The starting design is an 82-residue minibinder modelled against a DinB-like domain-containing protein from Paenibacillaceae.

Target sequence: MDDQLIFQQLKLNRSRTLEAAASVTEEEADRIPNGFNNNIRWQLGHILTTQERMAFRFIGEPLGLPEELTGLFVNGTKPADWTSAPPDLATLRRLLEEQPERIRERLQGRLQTPLTLPFKDFTALEEALVFSIGHEAMHAGFLKALHRITAAAQ

Starting binder sequence: SDDDDFFGSPSERREARALRAARRYFVEGESPSSIPEEEVVELLRDAQADMEEAAEDSDDDDDGFFPSPTAQLILLILFALD

In silico complex, binder last:
């Protein structure tokens, strides 16, 4: 698969995520609507963290984000269990905006790299990156719905 | 209230709601902005429940899992029709 196409899709989907969250306030980001287990801040962090791990973890590369940050947002976490302060929205937006180019700079020409840790039935890095594009789109949809609910509930 | 007439399993009822919503938005052209807030809440709760059930039954790694077909459909309805 053409590396440039994958990197373009990462960038496109990230811009849609950032657009979906553009008007979210800090107060809205922290709300957990009745019946839900996470909030918009978690969704943004989860998108960031999952993309970082798909880009680097399964080929044995160090993450470009600190574990203290990513550990707040891995699958199975939720805001109610946080024991340290999550990033503010300005920080999350900056990290989200910077991530696609950082991934491209580190991984261009390398997307055929075999995975060194098992993930699904995938064999190469490009499959994990394609997975992460779909994953981001789904969580961006969840984020948009959370925002609509939190704005209406006020 | 027609949604409450389905007697299938919880998962089958969520799928039925998702398919009915998908018909309205992908076939009949209804705008996501016109979705009643009660329906948005119900669909999103369905997606959450479906994803939680998948995670409980799964050997998936701790880095993430792909939502079930039902949850994928729900989230695409809420995002792609925007």

All structures and binding outcomes here come from computation, and none has been measured. Binder helix 2 lays V40, V41 and L44 on a hydrophobic patch formed by target F36, F142, A145, L146 and I149, while Q48 and E52 hydrogen-bond to the target loop around N37. The binder's acidic helix 3 pairs with target R53, the following loop meets target F131 and M138, and helix 4 follows the target helix from M138 to A145. Each mutant is made from, and compared with, the best design so far, called the parent.

## Mutant 1: F66S

Binder F66, in the loop after helix 3, rests against target F131 and G134. The F66S change is predicted to be roughly neutral for binding and is not kept. Serine hydrogen-bonds to target K120, which loses its salt bridge with binder D60. The new polar contact may offset the lost ring, or the ring may contribute little in this design.

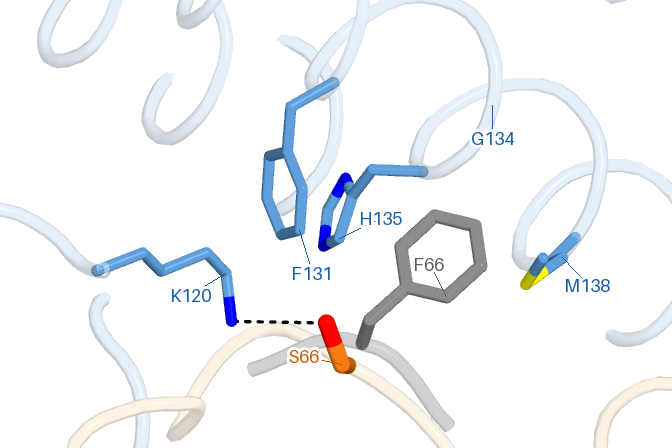
F66S near target K120, F131 and G134, with the old side chain gray, the new one orange and target residues blue. Each close-up shows one of several predicted models, with close polar atoms joined by dashes; the text follows the consensus of the predictions, so the two can differ.

## Mutant 2: V40A and F66Y

Binder V40 touches target I149, and F66 lies against target F131 and G134. If the binder acquires V40A and F66Y, the complex is expected to be less stable, so the parent stays. No reliable pose emerges. Alanine removes hydrophobic surface and tyrosine adds a hydroxyl beside a nonpolar site, and either could be responsible.

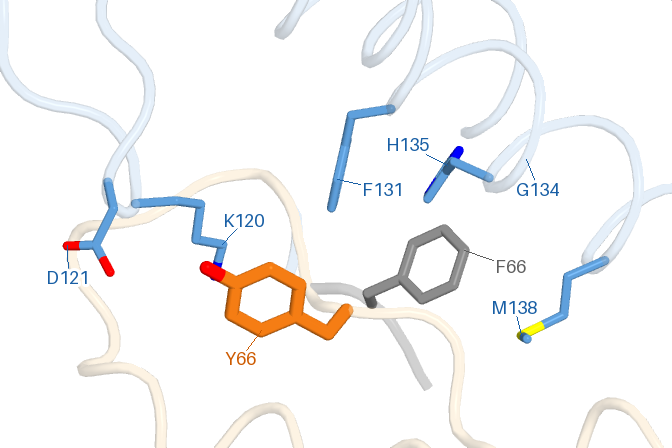
F66Y with target K120, F131, G134 and M138.

## Mutant 3: S33E, E37A, D63E and P67M

Binder S33 grazes target R148, and E37 forms a salt bridge with that arginine and touches target A152. Binder D63 meets target R53 and F58, and P67 meets target M138. Together, S33E, E37A, D63E and P67M may render the binder less potent than the parent, by prediction, and are dropped. The binder cannot be placed with confidence, and the loss cannot be traced to any one change.

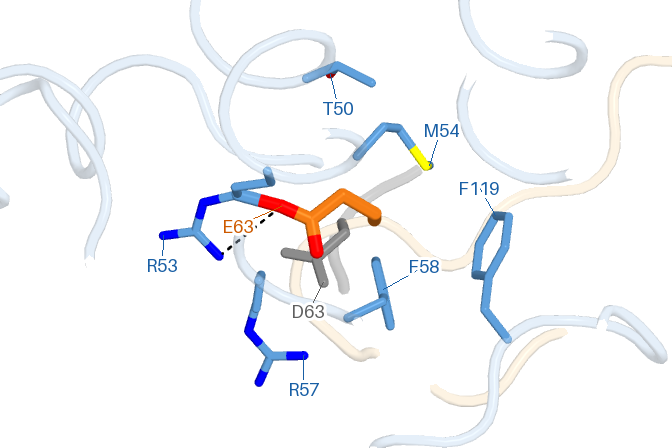
D63E among target R53, R57, F58 and F119.

## Mutant 4: D62E and F65L

In binder helix 3, D62 forms a salt bridge with target R53 and a backbone hydrogen bond with target N75, which F65 also touches. The D62E/F65L variant is predicted to be a stronger binder and becomes the parent.

E62 pairs with target R53 and R57 and lies against M54, F58 and F119, while L65 adds target F131 and H135 to its N75 contact. Binder D61 now hydrogen-bonds to target N75, and D60 and D63 lose their salt bridges. The longer acid and the more compact hydrophobe seem to reseat this segment, though their contributions cannot be separated.

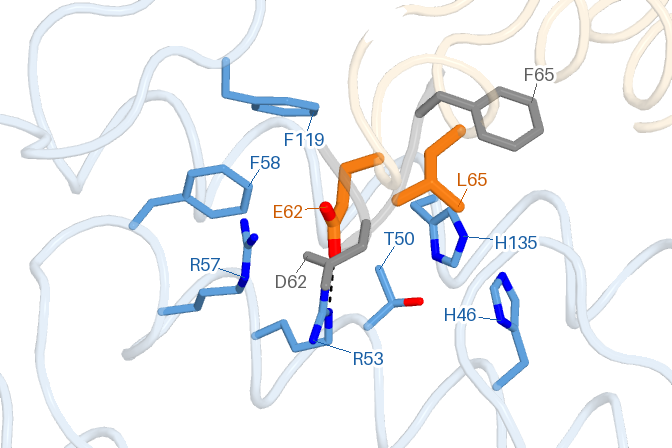
D62E and F65L with target R53, R57, F58, F119 and H135, the old binder laid onto the new pose.

## Mutant 5: P32A and L81K

Binder P32 only brushes target R148. L81, near the binder's C terminus, contacts target A145 and R148 and makes a backbone hydrogen bond to K144. With P32A and L81K, the binder's modelled hold on the target is much weaker, and both are discarded. There is no trustworthy structure to inspect. A lysine beside the target's K144 and R148 could be repelled, but removing the proline might also loosen the binder's loop.

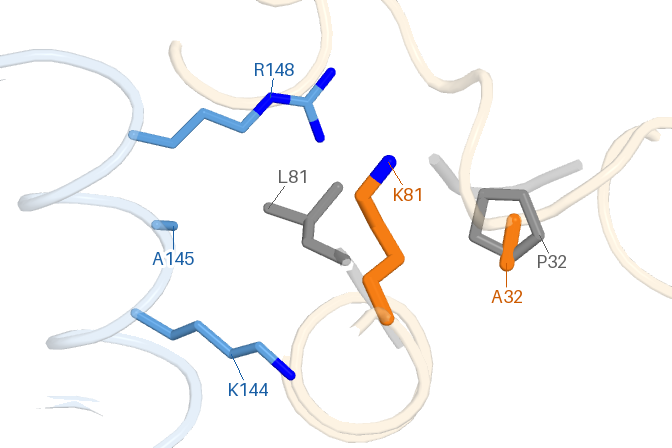
L81K and P32A beside target K144, A145 and R148.

## Mutant 6: P67F

Binder P67, in the loop before helix 4, contacts only target M138. For the P67F variant, the predicted strength of binding grows, and the change is carried forward. The ring spans target H135, M138 and H139, and neighbouring binder F66 gains target F119. A larger hydrophobic side chain probably covers surface that proline cannot reach.

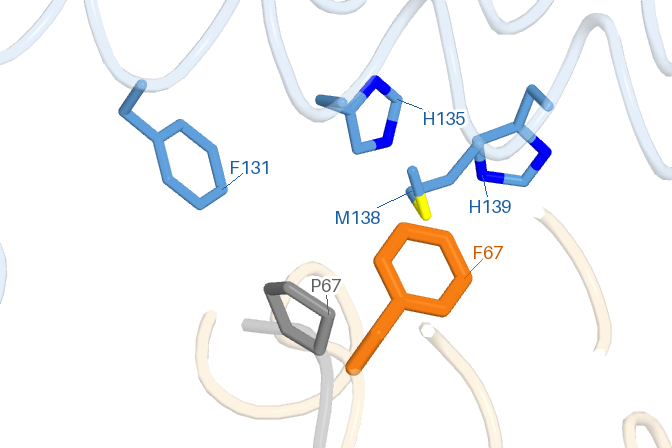
P67F with target F131, H135, M138 and H139.

## Mutant 7: L44E

Binder L44, in helix 2, sits among target F36, F142, A145 and L146. The L44E change is predicted to hurt binding severely and is rejected. No dependable pose is found. The likely cause is the cost of stripping water from a carboxylate and placing it among nonpolar side chains.

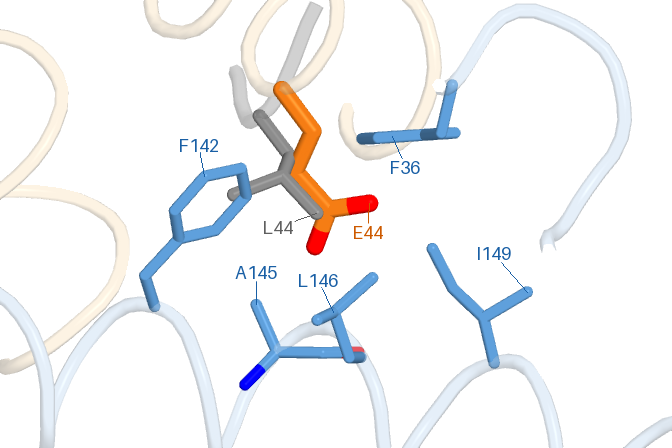
L44E amid target F36, F142, A145, L146 and I149.

## Mutant 8: F66I and L81V

Binder F66 now touches target F119, K120 and F131, while L81 lies against target K144 and A145 and hydrogen-bonds to K144 through the backbone. With F66I and L81V, the complex is expected to be far less stable, and the parent stands.

I66 loses target F119, and V81 trades its former contacts for target R148. Both replacements are smaller and β-branched, and may fit poorly despite being hydrophobic. Since serine was tolerated at position 66 in the starting design, the loss cannot simply be assigned to the missing ring.

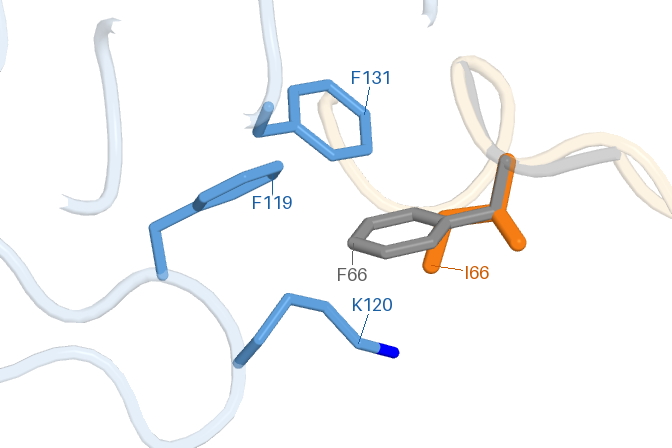
F66I against target F119, K120 and F131.

## Mutant 9: V40L and D57S

Binder V40 contacts target A145, R148 and I149, whereas D57, further along helix 2, has no lasting partner on the target. The predictions suggest that V40L and D57S make the binder more potent, and both pass into the parent.

L40 lies against target A145 and R148, and S57 still makes no steady contact. Nearby, binder V41 picks up target F36, and L78 picks up target G141. Leucine's greater bulk and preference for helices may settle helix 2 on the patch, although an indirect effect of S57 is possible.

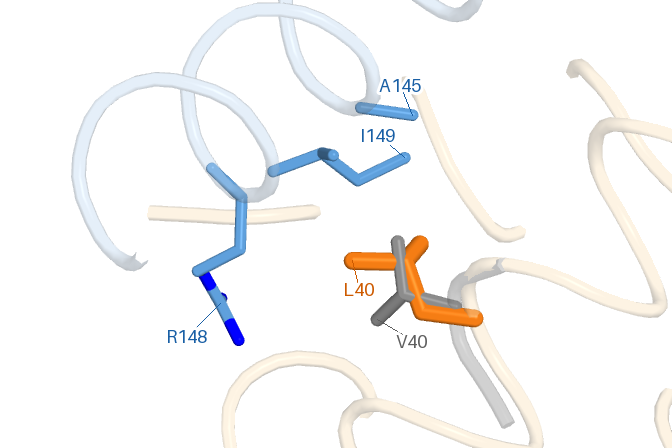
V40L next to target A145, R148 and I149.

## Mutant 10: Q48Y, D63E, F66S and F67L

Binder Q48 hydrogen-bonds to the backbone of target G35 and N37 and touches F36 and F142. Binder D63 now pairs with target K120, F66 meets target F119, K120 and F131, and F67 covers target H135, M138 and H139. The variant with Q48Y, D63E, F66S and F67L is computed to be a much weaker binder and is set aside. Its placement is uncertain. It gives up an amide and both loop rings at once, so no single cause can be identified.

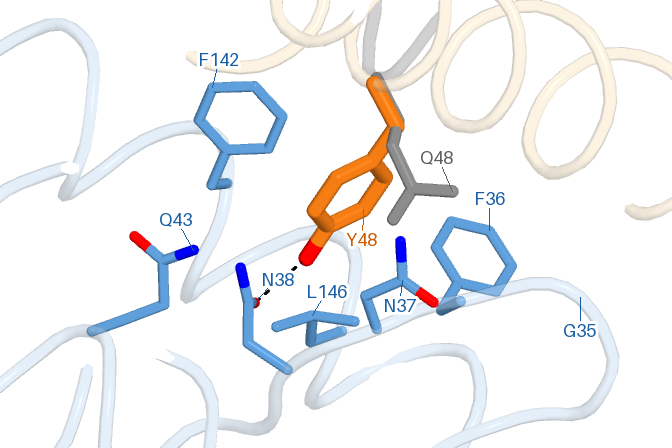
Q48Y near target G35, F36, N37 and F142.

## Mutant 11: L44A and L78E

Binder L44 is surrounded by target F36, F142, A145 and L146, and L78 in helix 4 rests on target G141 and A145. In the L44A/L78E variant, the predicted hold on the target is far weaker, and neither change is kept. A44 reaches only target F36. E78 retains the leucine's contacts and also touches target K144, without forming a salt bridge. An underfilled patch and a charge against a nonpolar helix face are both plausible penalties.

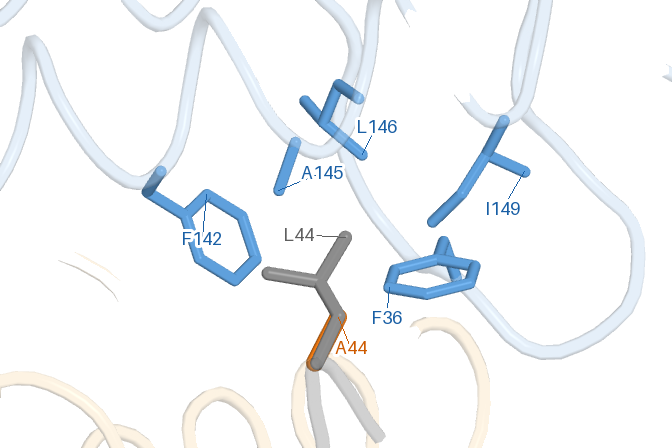
L44A with target F36, F142, A145, L146 and I149.

## Mutant 12: V41A

Binder V41, a turn before L44, touches target F36 and I149. For the V41A variant, the computed strength of binding shrinks sharply, so valine stays. Alanine hardly reaches either partner. As this is the only change, it suggests that the valine's methyl groups supply important packing between those target side chains.

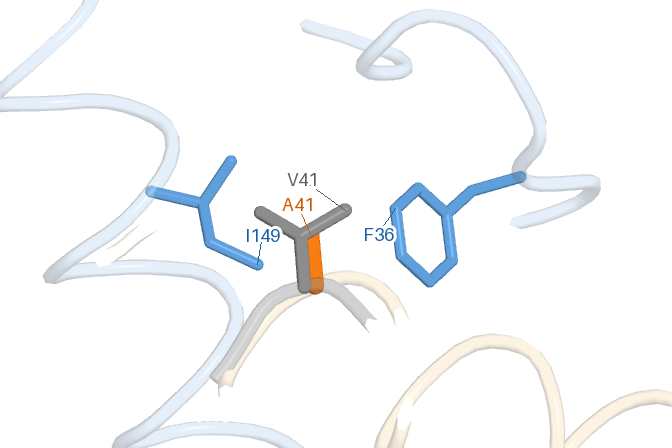
V41A beside target F36 and I149.

## Mutant 13: A22G, E37L, D50E and E56A

Binder E37, early in helix 2, now only skims target A152, and binder A22, D50 and E56 make no steady contact with the target. The combination of A22G, E37L, D50E and E56A is predicted to help binding, and all four are carried forward.

L37 settles against target I149 and A152, while the other three remain without partners. Extending the hydrophobic face of helix 2 is the most direct explanation, particularly as the parent's glutamate no longer pairs with target R148, but no mutant tests E37L alone.

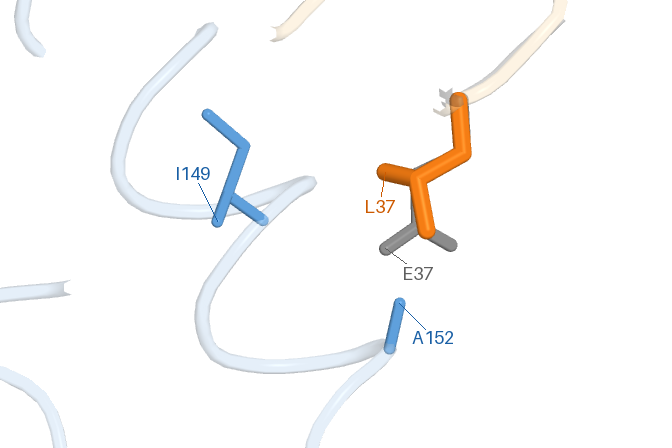
E37L with target I149 and A152.

## Mutant 14: L44H and L78F

Binder L44 contacts target F36, F142, A145 and L146, and L78 contacts target G141 and A145. Should the binder acquire L44H and L78F, the modelled complex becomes much less stable, and the parent is retained. H44 loses target A145, F78 keeps the leucine's partners, and binder Q48 slips off target F142. A polar imidazole probably suits the patch poorly, though the bulkier F78 may also hold the helices apart.

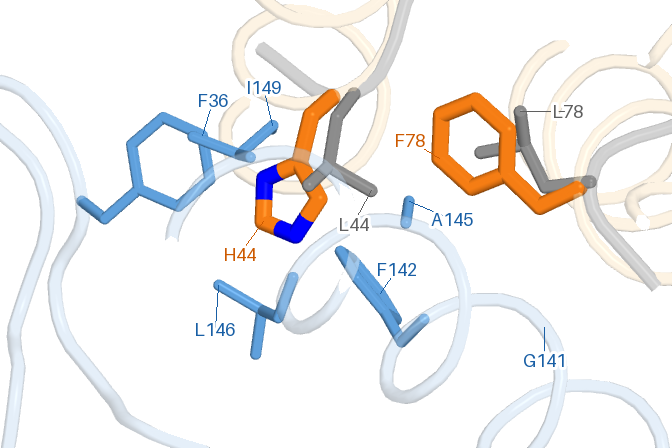
L44H and L78F among target F36, G141, F142, A145 and L146.

## Mutant 15: S33L and L76I

Binder S33 makes a backbone hydrogen bond to target R148, and L76 in helix 4 has only glancing contact with target M138. S33L and L76I are expected to leave the binder less potent than the parent and are not adopted. L33 keeps the hydrogen bond and I76 sits more fully against target M138, so the contacts do not explain the decline.

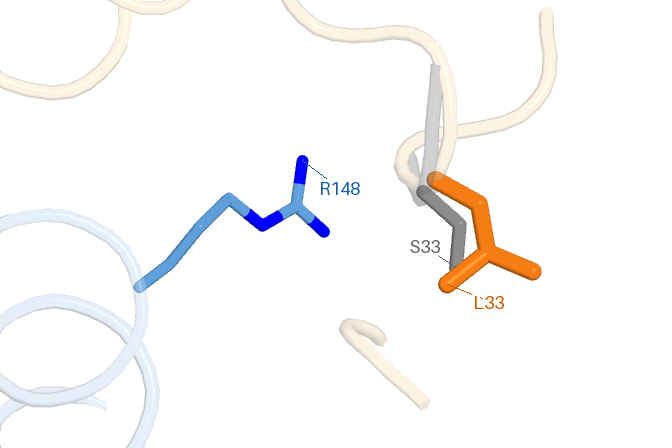
S33L beside target R148.

## Mutant 16: Q48A, M51F, D61K and L76N

Binder Q48 hydrogen-bonds to target G35 and N37 and touches F36 and F142, the last of which binder M51 also meets. Binder D61 has a backbone hydrogen bond to target N75, and L76 grazes target M138. The variant carrying Q48A, M51F, D61K and L76N is a weaker binder in the prediction and is dropped.

A48 retains only target F142, F51 shifts to target H139, and K61 and N76 scarcely touch the target. The lost hydrogen bonds at positions 48 and 61 are a plausible cause, but the four changes cannot be disentangled.

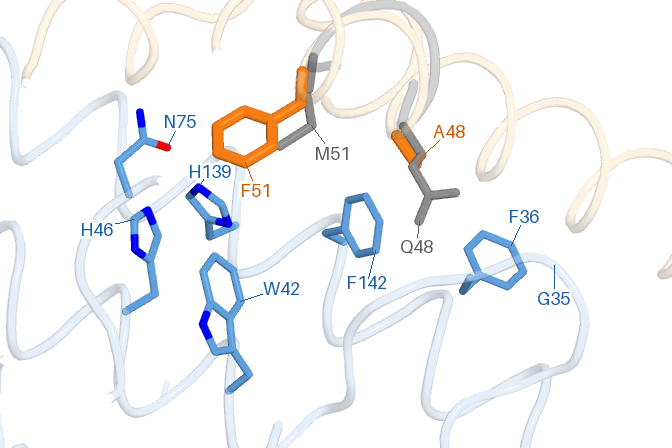
Q48A and M51F with target G35, F36, H139 and F142.

## Mutant 17: F67M

Binder F67 lies across target H135, M138 and H139. In the F67M variant, the predicted hold on the target is essentially unchanged, and the parent keeps phenylalanine. Methionine retains target M138 and H139 but not H135, while binder F66 gains target F122. The position appears to reward a sizeable hydrophobic side chain without requiring a ring.

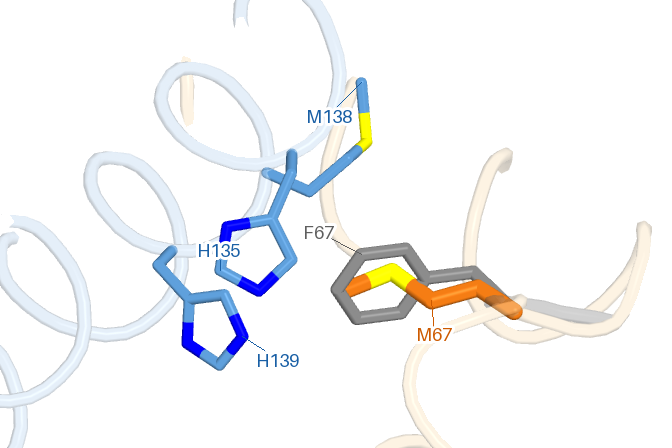
F67M against target H135, M138 and H139.

## Mutant 18: S33G and Q48A

Binder S33 bonds to target R148 through the backbone, and Q48 bonds to target G35 and N37 while touching F36 and F142. For the S33G/Q48A variant, the modelled strength of binding shrinks, and the parent remains. G33 preserves its hydrogen bond, whereas A48 again keeps only target F142. Both mutants containing Q48A lose the same bonds and fare worse, which implicates the amide, although glycine's flexibility may contribute here.

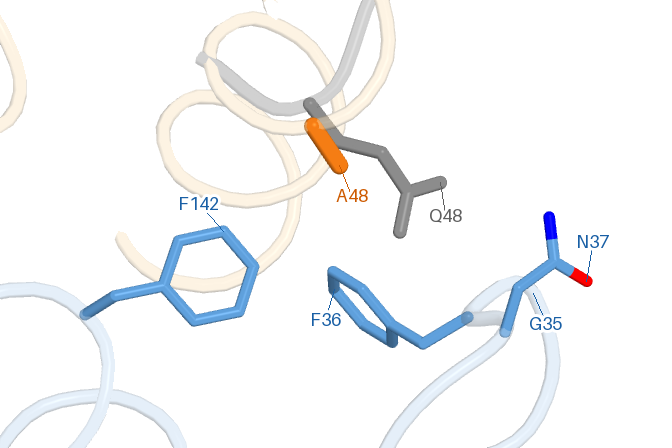
Q48A with target G35, F36, N37 and F142.

## Mutant 19: L44Q

Binder L44 occupies the space between target F36, F142, A145 and L146. The L44Q change is predicted to hurt binding greatly and is not kept. Q44 still reaches target F36, F142 and L146 but loses A145, and binder Q48 loses its hydrogen bonds to the target loop. With glutamate, alanine and histidine also appearing in much weaker predictions, the site seems to need both hydrophobicity and bulk. Even an uncharged side chain of similar size serves poorly when it is polar.

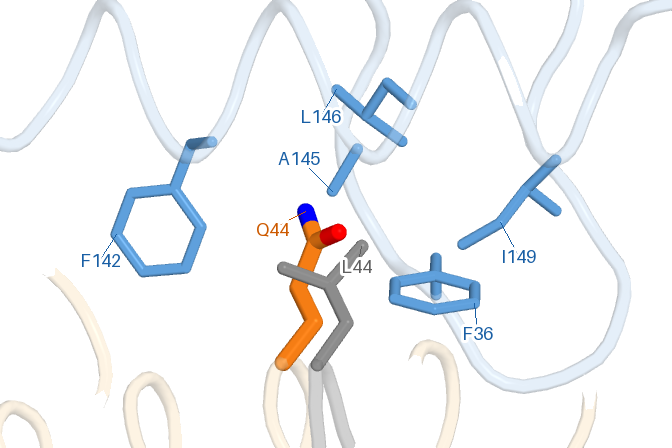
L44Q amid target F36, F142, A145, L146 and I149.

## The resulting design

The best design is mutant 13, which carries A22G, E37L, V40L, D50E, E56A, D57S, D62E, F65L and P67F. Its interface is modelled with confidence, and it is predicted to bind far better than the starting design.

Final binder sequence: SDDDDFFGSPSERREARALRAGRRYFVEGESPSSIPLEELVELLRDAQAEMEEAAASSDDDEDGLFFSPTAQLILLILFALD

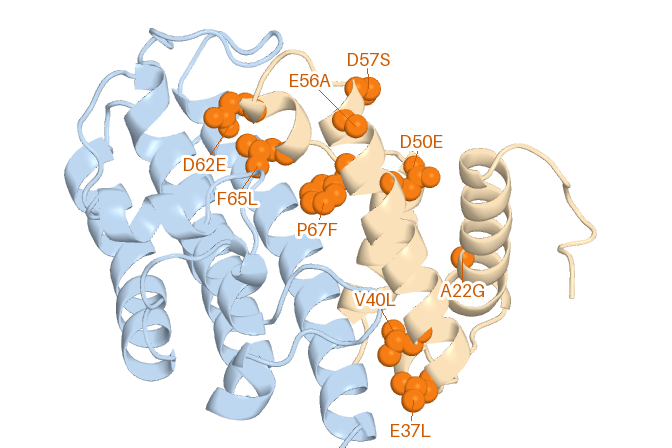
The final complex, with the target pale blue, the binder pale orange and side chains that differ from the start as orange spheres.

The predictions favor, above all, a continuous aliphatic face on binder helix 2 against target F36, F142, A145, L146 and I149. Single changes support leucine at 44 and valine at 41, while leucines at 37 and 40 are favored only as parts of combined changes. Beside this face, glutamine at binder position 48 appears useful for hydrogen-bonding to the backbone of target G35 and N37.

Further along, the predictions favor phenylalanine or methionine at binder position 67, over target M138 and H139. They also favor the binder pair E62 and L65, with the acid reaching target R53 and the leucine meeting target F131 and H135. Binder leucines 78 and 81, against the target helix around A145, are best retained, although neither is changed alone.

The clearest things to avoid are a polar or charged side chain at binder position 44 and a smaller one at 41. On weaker evidence, the predictions also disfavor removing the amide at 48 or placing charges at 78 and 81.